# Design review: an antibody Fv against a DUF3168 domain-containing protein

The target, a DUF3168 domain-containing protein: MDEVFWALLSGSSAVQSLVGERIFWGIAPQSAGLPYLVLNIISATDNPHMQGAGGFFQYRVQVDSYGADRSAARTLSRAVRGEINGTRAGEIRLILFDAEREIFESGADGRPFRISQDYIVTWRPDHG

The starting Fv, with heavy (HC) and light (LC) chains each numbered sequentially: VH: EVKLLESGGGLVQPGGSQKLSCAASGFTAKYPIISWVRQAPGKGLEWIGEIVTLNGKTNYTPSLKDKFIISRDNAKNTLYLQMSKVRSEDTALYYCARRGRPGLEYWGQGTTLTVSS VL: DIVMTQAAFSNPVTLGTSASISCRSSKSLTGSNGYGNFYWYLQKPGQSPQLLIYQVSKRFSGVPDRFSSSGSGTDFTLRISRVEAEDVGVYYCAQRSAVLLTFGGGTKLEIK

Computed backbone of the complex, before any changes:
């Protein structure tokens, strides 16, 4: 799911024009310049569905858009949503936007603005 | 093992058209991002563009956008570089390369296009 | 567009000594701590290019630790300690801070 999800964002001209390759799984490097994306898999469930034993996985993927101000974070979050929401491709059966929240980062001065989006990724694994 | 094999090069007359192929295999991910890069004789590397094979989206060097069309056939695991109205400046070795998180990790051997007057 | 500038030749080096190759970008590629979408590639004679360095200073898998890279802003340097005969070739810097991937003109490493 990792490489395919990364490829969707990394191949997007809208996203790339804002962050370049500043797309990080887990934690951004402390030195990362703004704006950037941080991706996290929050949960994964195996769902052996009524369509037979082949089932599918559902992942909740959190996409955090960090900007130097609220407008930059909002622009990035909209570019991400515009790119990936509704995607059906390859093993991705469907990506749906689920929730969004604006998060005020605590810590040192110059805190970046963060908009956190949750996407539900329905994934059909290949058969062996 | 990851393999990329370019083909379709050869001799082409000025003003002609040519289509290069890149056969891809051995990738862990089914739908890689593949770049085309060229190198004129005695010159440096020039990125032409890339394709996201999952959804067919392409990105190009802006000055080359009108000359080249990148496409794919996922059933054949093959990428294409279509070029039109070729000129002597298009004489080059053409590579396909896979873009991953570290960059262009895997490169083919290249195929030579020669544009003769 | 971001222009990447390299000298076409390095000073010839003696085997076993150190070499440095410089690259300059027309725009800043990094934040204050040097993190950025900056790369080094090597093209050995008669071979396809190979990735050496990414994210300014990270060595790609299989690259010997005698290769190191540093830099920030617009100025970047590849260092090769204890140069070996197999290091001969053309070194390209590259950047991808946005959609466009651009290469420098390449620097040929020569052995005395």
């Amino acid at each position: 799911m990792d490489e395919v999800f990364w490829a969707l964002l990394s191949g997007s001209s809208a996203v790339q024009s804002l962050v370049g390759e500043r797309i990080f799984w887990g934690i951004a490097p402390q030195s990362a310049g703004l704006p950037y994306l941080v991706l996290n898999i929050i949960s994964a469930t195996d769902n052996p569905h009524m369509q037979g034993a082949g089932g599918f996985f559902q992942y909740r993927v959190q996409v955090d858009s960090y900007g130097a101000d609220r407008s930059a974070a909002r622009t990035l979050s909209r570019a991400v949503r515009g790119e990936i929401n509704g995607t059906r491709a390859g093993e991705i059966r469907l990506i749906l936007f689920d929730a969004e929240r604006e998060i005020f980062e605590s810590g040192a001065d110059g805190r970046p603005f963060r908009i956190s989006q949750d996407y539900i990724v329905t994934w059909r694994p290949d058969h062996g | 093992e990851v393999k990329l094999l370019e083909s379709g090069g050869g001799l082409v007359q000025p003003g002609g058209s040519q289509k290069l192929s890149c056969a891809a295999s051995g990738f862990t991910a089914k739908y890689p991002i593949i770049s085309w890069v060229r190198q004129a004789p005695g010159k440096g590397l020039e990125w032409i563009g890339e394709i996201v094979t999952l959804n067919g989206k392409t990105n190009y060097t802006p000055s080359l956008k009108d000359k080249f069309i990148i496409s794919r056939d996922n059933a054949k695991n093959t990428l294409y570089l279509q070029m039109s109205k070729v000129r002597s400046e298009d004489t080059a070795l053409y590579y396909c390369a896979r873009r991953g998180r570290p960059g262009l990790e895997y490169w083919g051997q290249g195929t030579t296009l020669t544009v003769s007057s | 567009d971001i222009v990447m500038t390299q000298a076409a030749f390095s000073n010839p080096v003696t085997l076993g000594t150190s070499a440095s190759i410089s690259c300059r970008s027309s725009k800043s590629l990094t934040g204050s701590n040097g993190y950025g979408n900056f790369y080094w590639y090597l093209q050995k004679p008669g071979q396809s290019p190979q990735l050496l360095i990414y994210q300014v200073s990270k060595r790609f898998s299989g690259v010997p630790d005698r290769f190191s890279s540093s830099g920030s802003g617009t100025d970047f340097t590849l260092r090769i300690s204890r140069v070996e005969a197999e290091d001969v070739g053309v070194y390209y810097c590259a950047q991808r801070s946005a959609v466009l991937l651009t290469f420098g003109g390449g620097t040929k490493l020569e052995i005395k």

All structures, and all gains, losses and neutral effects, were computed rather than measured.

## LC A98S

LC Ala98, in CDR-L3, grazed target Gln16. Compared with the starting parent sequence, A98S was predicted to preserve affinity and was not kept. Serine only brushed target Gln16, Ser17 and Gly20, suggesting that its hydroxyl found no firm partner.

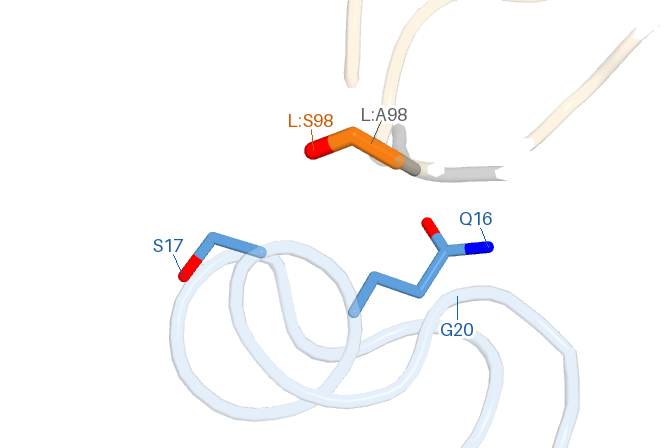
LC A98S beside target Gln16, Ser17 and Gly20, with the old side chain gray, the new one orange and target residues blue. Only one of the repeated predictions is pictured each time, with dashes for its possible hydrogen bonds; only those that persist from model to model count as bonds in the text.

## LC Y35Q and LC A98N

LC Tyr35, in CDR-L1, rested against target Phe24 and Ser31, while LC Ala98 skimmed target Gln16. Predicted binding was on par with that of the parent sequence, which was retained. LC Gln35 made only glancing contacts and LC Tyr39 lost its hydrogen bond to target Glu21, but LC Asn98 met target Ser17 and new hydrogen bonds reached target Ser10. Gains and losses may have cancelled.

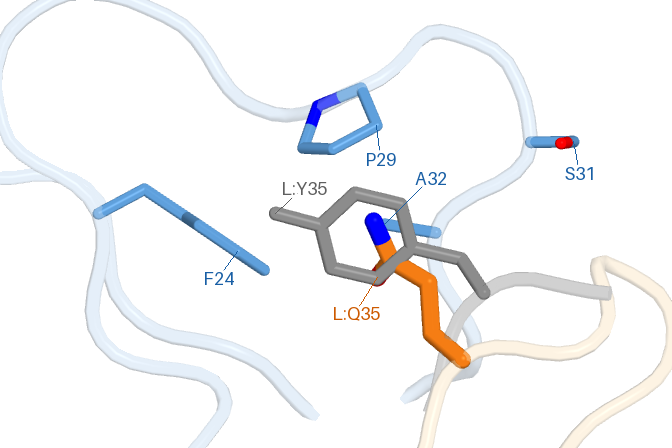
LC Y35Q with target Phe24, Pro29, Ser31 and Ala32.

## HC A29F and LC A98S

HC Ala29, in CDR-H1, lay against target Glu3, and LC Ala98 lightly touched target Gln16. This mutant was modelled to bind more strongly and became the parent sequence.

HC Phe29 held no stable target contact, but HC Tyr31 traded target Gly90 for packing against Val4 and a hydrogen bond to Glu91. HC Ile33 also reached target Ser10. Since A98S alone had been neutral, A29F probably helped by reshaping CDR-H1, although it was never tried alone.

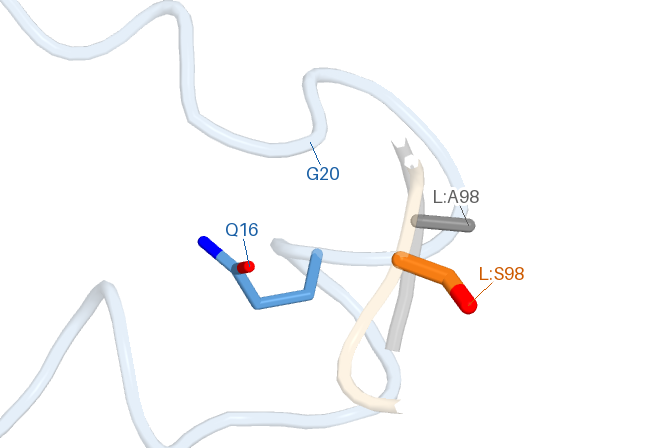
LC A98S with target Gln16 and Gly20.

## HC L54I and LC V99L

HC Leu54, in CDR-H2, sat against target Leu8 and Ala89, and LC Val99, in CDR-L3, against target Ser13 and Gln16. Per the model, binding moved downward, and the pair was dropped. Both positions kept their partners, and HC Ile54 added target Val4, so the contacts did not explain the decline. Neither substitution could be singled out.

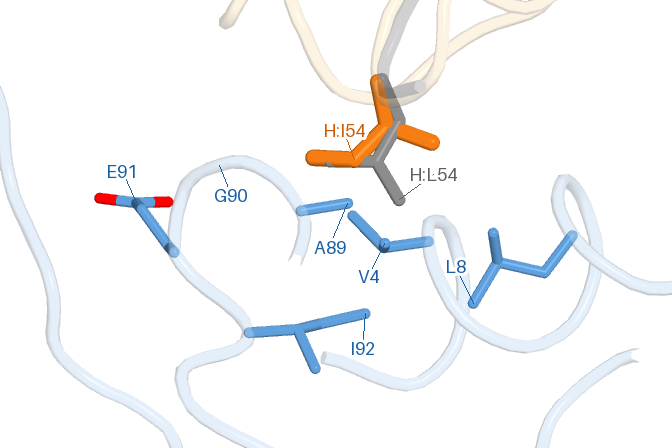
HC L54I with target Val4, Leu8, Ala89 and neighbours.

## HC L54N

Here HC Leu54 was changed alone, at its contact with target Leu8 and Ala89. Once L54N was made, the predicted interaction was severely undermined, and the parent sequence stood. No reliable bound arrangement emerged. A polar amide was probably a poor match for this hydrophobic patch, where it would shed water with little in return.

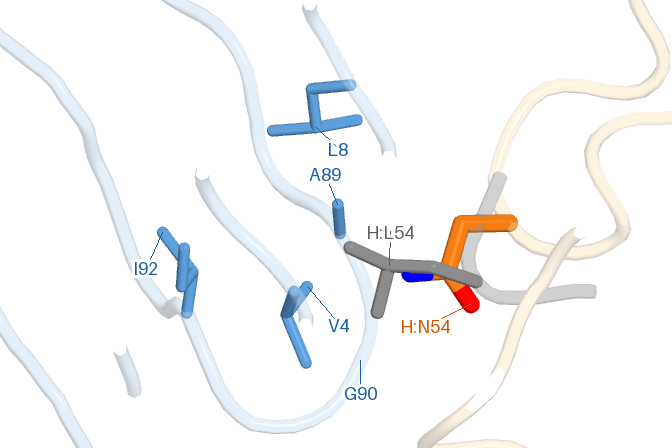
HC L54N with target Val4, Leu8, Ala89 and Ile92.

## HC I33G and LC Y35G

HC Ile33, in CDR-H1, contacted target Trp6, Ala7 and Ser10, while LC Tyr35 leaned on target Arg22 and Phe24. With both glycines, affinity was expected to decrease sharply, and neither was kept. The Fv could not be placed with confidence. Lost packing and looser loops were plausible causes, though each substitution's share was unknown.

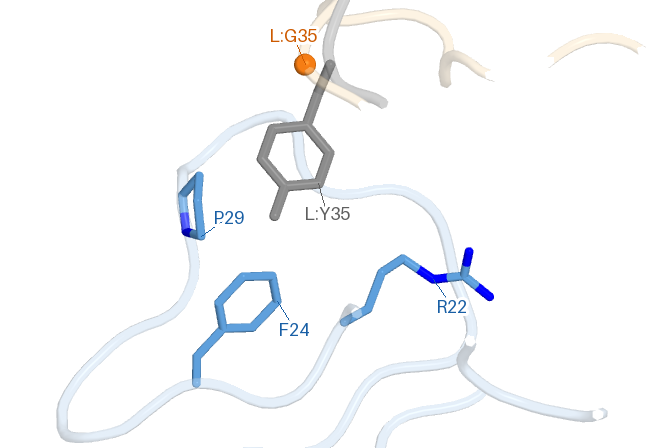
LC Y35G laid onto the earlier design's pose, with target Arg22, Phe24 and Pro29.

## HC R101F

HC Arg101, in CDR-H3, lay against target Trp6 and hydrogen-bonded to the backbone of target Ile23. R101F was predicted to reduce affinity relative to the parent sequence and was discarded. Phenylalanine met target Phe24 instead, which apparently did not replace arginine's combination of packing and hydrogen bonding.

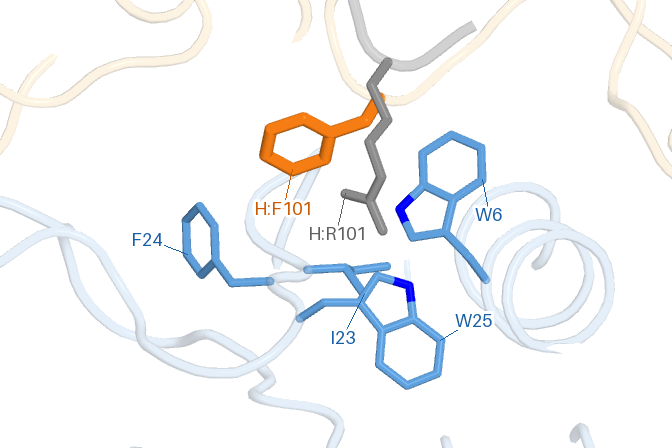
HC R101F with target Trp6, Ile23, Phe24 and Trp25.

## HC N55G and HC R101I

HC Asn55, in CDR-H2, brushed target Leu8 and Ala89, while HC Arg101 engaged target Trp6 and Ile23. Computed binding was far worse than that of the parent sequence, which remained in place. The complex was too uncertain to assign contacts. Short, branched isoleucine may have lacked arginine's reach and polar tip, but N55G could also have contributed.

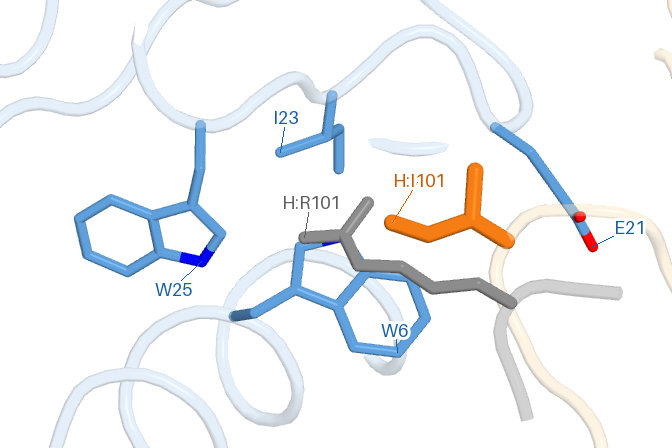
HC R101I with target Trp6, Glu21, Ile23 and Trp25.

## HC R101G

This substitution removed the HC Arg101 side chain from target Trp6 and Ile23. The mutant was predicted to bind less strongly than the parent sequence and was set aside. Glycine scarcely reached target Trp6, and a new contact between HC Tyr31 and target Glu3 seemingly failed to compensate. As with phenylalanine, losing arginine's contacts was the likely cost.

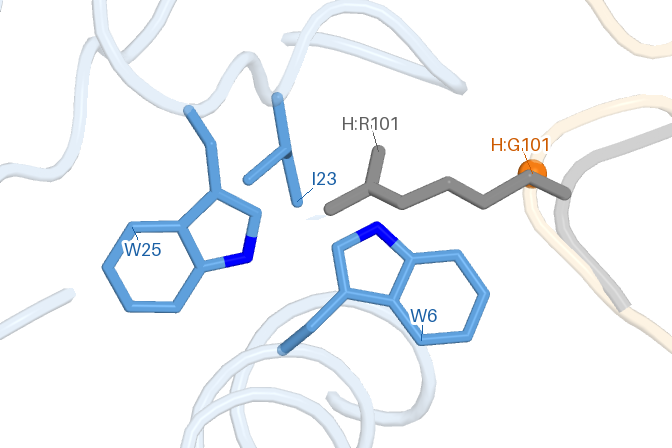
HC R101G with target Trp6, Ile23 and Trp25.

## HC K30N and HC E50Y

HC Lys30, in CDR-H1, formed a salt bridge with target Glu91, and HC Glu50, in CDR-H2, skirted target Ser10 and Gly11. Modelled binding moved steeply downward, and both substitutions were dropped. No dependable complex resulted. Tyrosine may have crowded the interface, but its effect could not be separated from the loss of lysine.

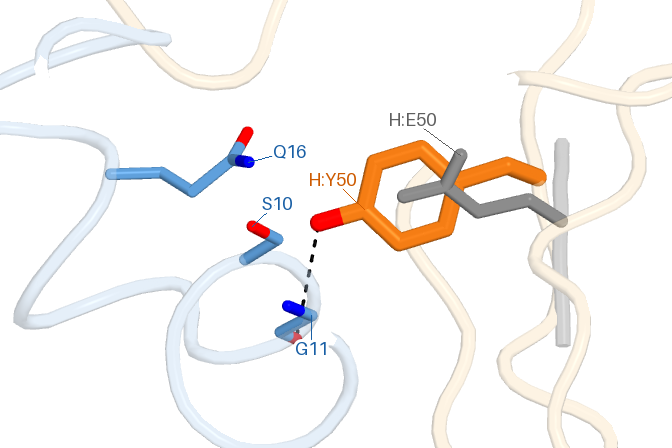
HC E50Y with target Ser10, Gly11 and Gln16.

## LC G36P

LC Gly36, in CDR-L1, had no lasting contact with the target. Once G36P was made, the predicted interaction was strengthened, and the mutant became the parent sequence.

Proline also stayed off the target. LC Ser98 gained a hydrogen bond to the backbone of target Ser13, while LC Asn33 lost its hold on target Ser31. Proline restricts backbone motion, so it may have steadied the loop in a useful shape.

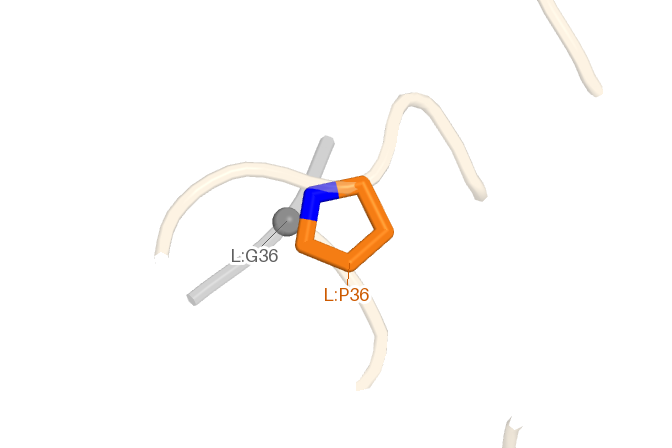
LC G36P, with no target residue close enough to be drawn.

## HC R99A and LC Y35G

HC Arg99, in CDR-H3, touched target Trp6 and Ser10, hydrogen-bonded to target Gln16 and the Ser10 backbone, and paired with the charge of target Glu21. LC Tyr35 contacted target Arg22, Phe24 and Pro29. With both trimmed, affinity was expected to decrease greatly, so the parent sequence was retained. The binding geometry was unresolved. Stripping such well-connected side chains was the likely cause, although neither loss was tested alone.

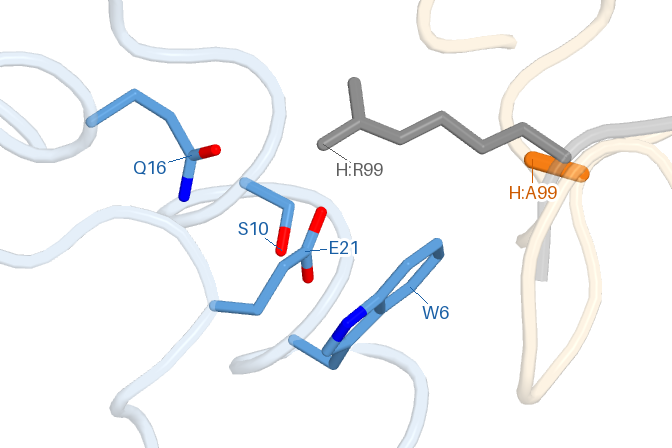
HC R99A laid onto the earlier design's pose, with target Trp6, Ser10, Gln16 and Glu21.

## HC P32N

HC Pro32, in CDR-H1, made no consistent target contact. Compared with the parent sequence, P32N was predicted to enhance affinity, and it was carried forward.

Asparagine only grazed target Trp6 and Ala7. Target Glu21 exchanged its salt bridge with HC Arg99 for packing against HC Pro102 and a hydrogen bond from the HC Gly103 backbone. HC Lys57 gained a hydrogen bond to the backbone of target Gly11, while HC Arg101 lost its bond to target Ile23. Replacing proline perhaps let the HC loops settle more favorably.

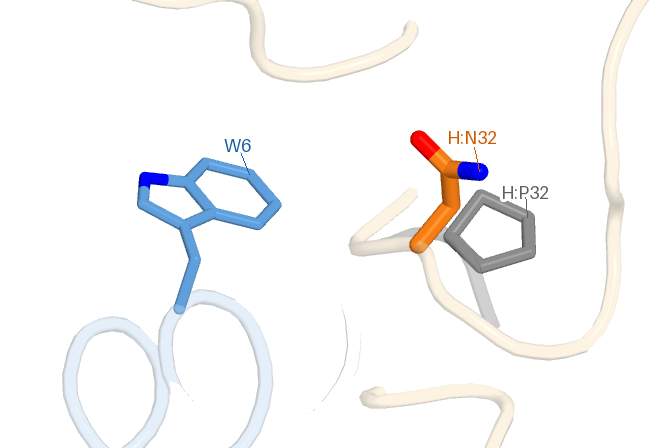
HC P32N with target Trp6.

## HC K30A

HC Lys30 now formed salt bridges with target Glu91 and Asp126. Predicted binding after K30A matched that of the parent sequence, and lysine stayed. Alanine lost these contacts, while HC Tyr31 gained a hydrogen bond to target Trp123 and HC Leu54 reached target Ile92. The bridges may have been worth little, or the new contacts offset them.

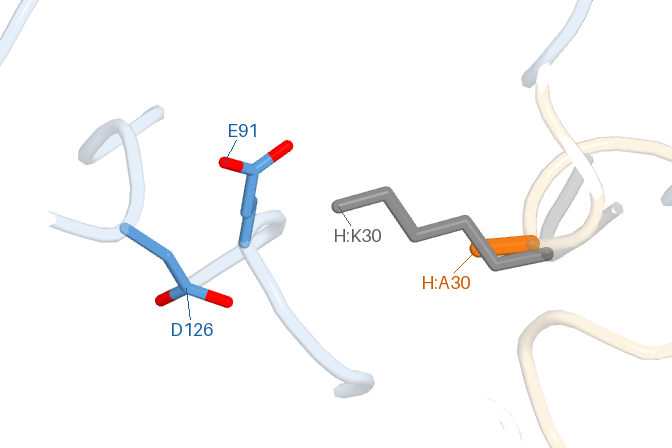
HC K30A with target Glu91 and Asp126.

## HC A29F, HC P32N, LC G36P and LC A98S combined

The best design carried these substitutions and was predicted to bind far better than the starting Fv, with a confidently modelled interface.

Its sequence: VH: EVKLLESGGGLVQPGGSQKLSCAASGFTFKYNIISWVRQAPGKGLEWIGEIVTLNGKTNYTPSLKDKFIISRDNAKNTLYLQMSKVRSEDTALYYCARRGRPGLEYWGQGTTLTVSS VL: DIVMTQAAFSNPVTLGTSASISCRSSKSLTGSNGYPNFYWYLQKPGQSPQLLIYQVSKRFSGVPDRFSSSGSGTDFTLRISRVEAEDVGVYYCAQRSSVLLTFGGGTKLEIK

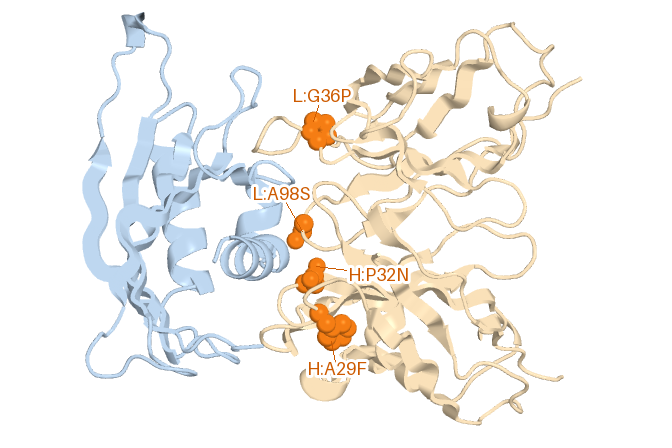
The whole final complex, with the target pale blue, the binder pale orange and side chains that differ from the start as orange spheres.

## What this target wants

The predictions favored hydrophobic side chains against the target helix spanning Glu3 to Gly11: HC Tyr31, Ile33, Val52 and, on the clearest evidence, Leu54. LC Val99 extended this packing to target Ser13 and Gln16. Arginine, against target Trp6, was the best residue tried at HC 101.

Polar contacts surrounded this core. HC Arg99 donated hydrogen bonds to target Ser10 and Gln16, HC Lys57 paired with target Glu83, and LC Tyr39 and the HC Gly103 backbone held target Glu21. Predicted gains came with changes at HC 29, HC 32 and LC 36 that made little direct contact, pointing to loop shape as a useful lever.

The predictions argued against asparagine at HC 54 and against replacing HC Arg101. Paired substitutions cautioned, less specifically, against truncating HC Ile33, HC Arg99 or LC Tyr35, adding bulk at HC 50, or combining HC L54I with LC V99L. HC 30 tolerated alanine, and LC 98 accepted small polar residues.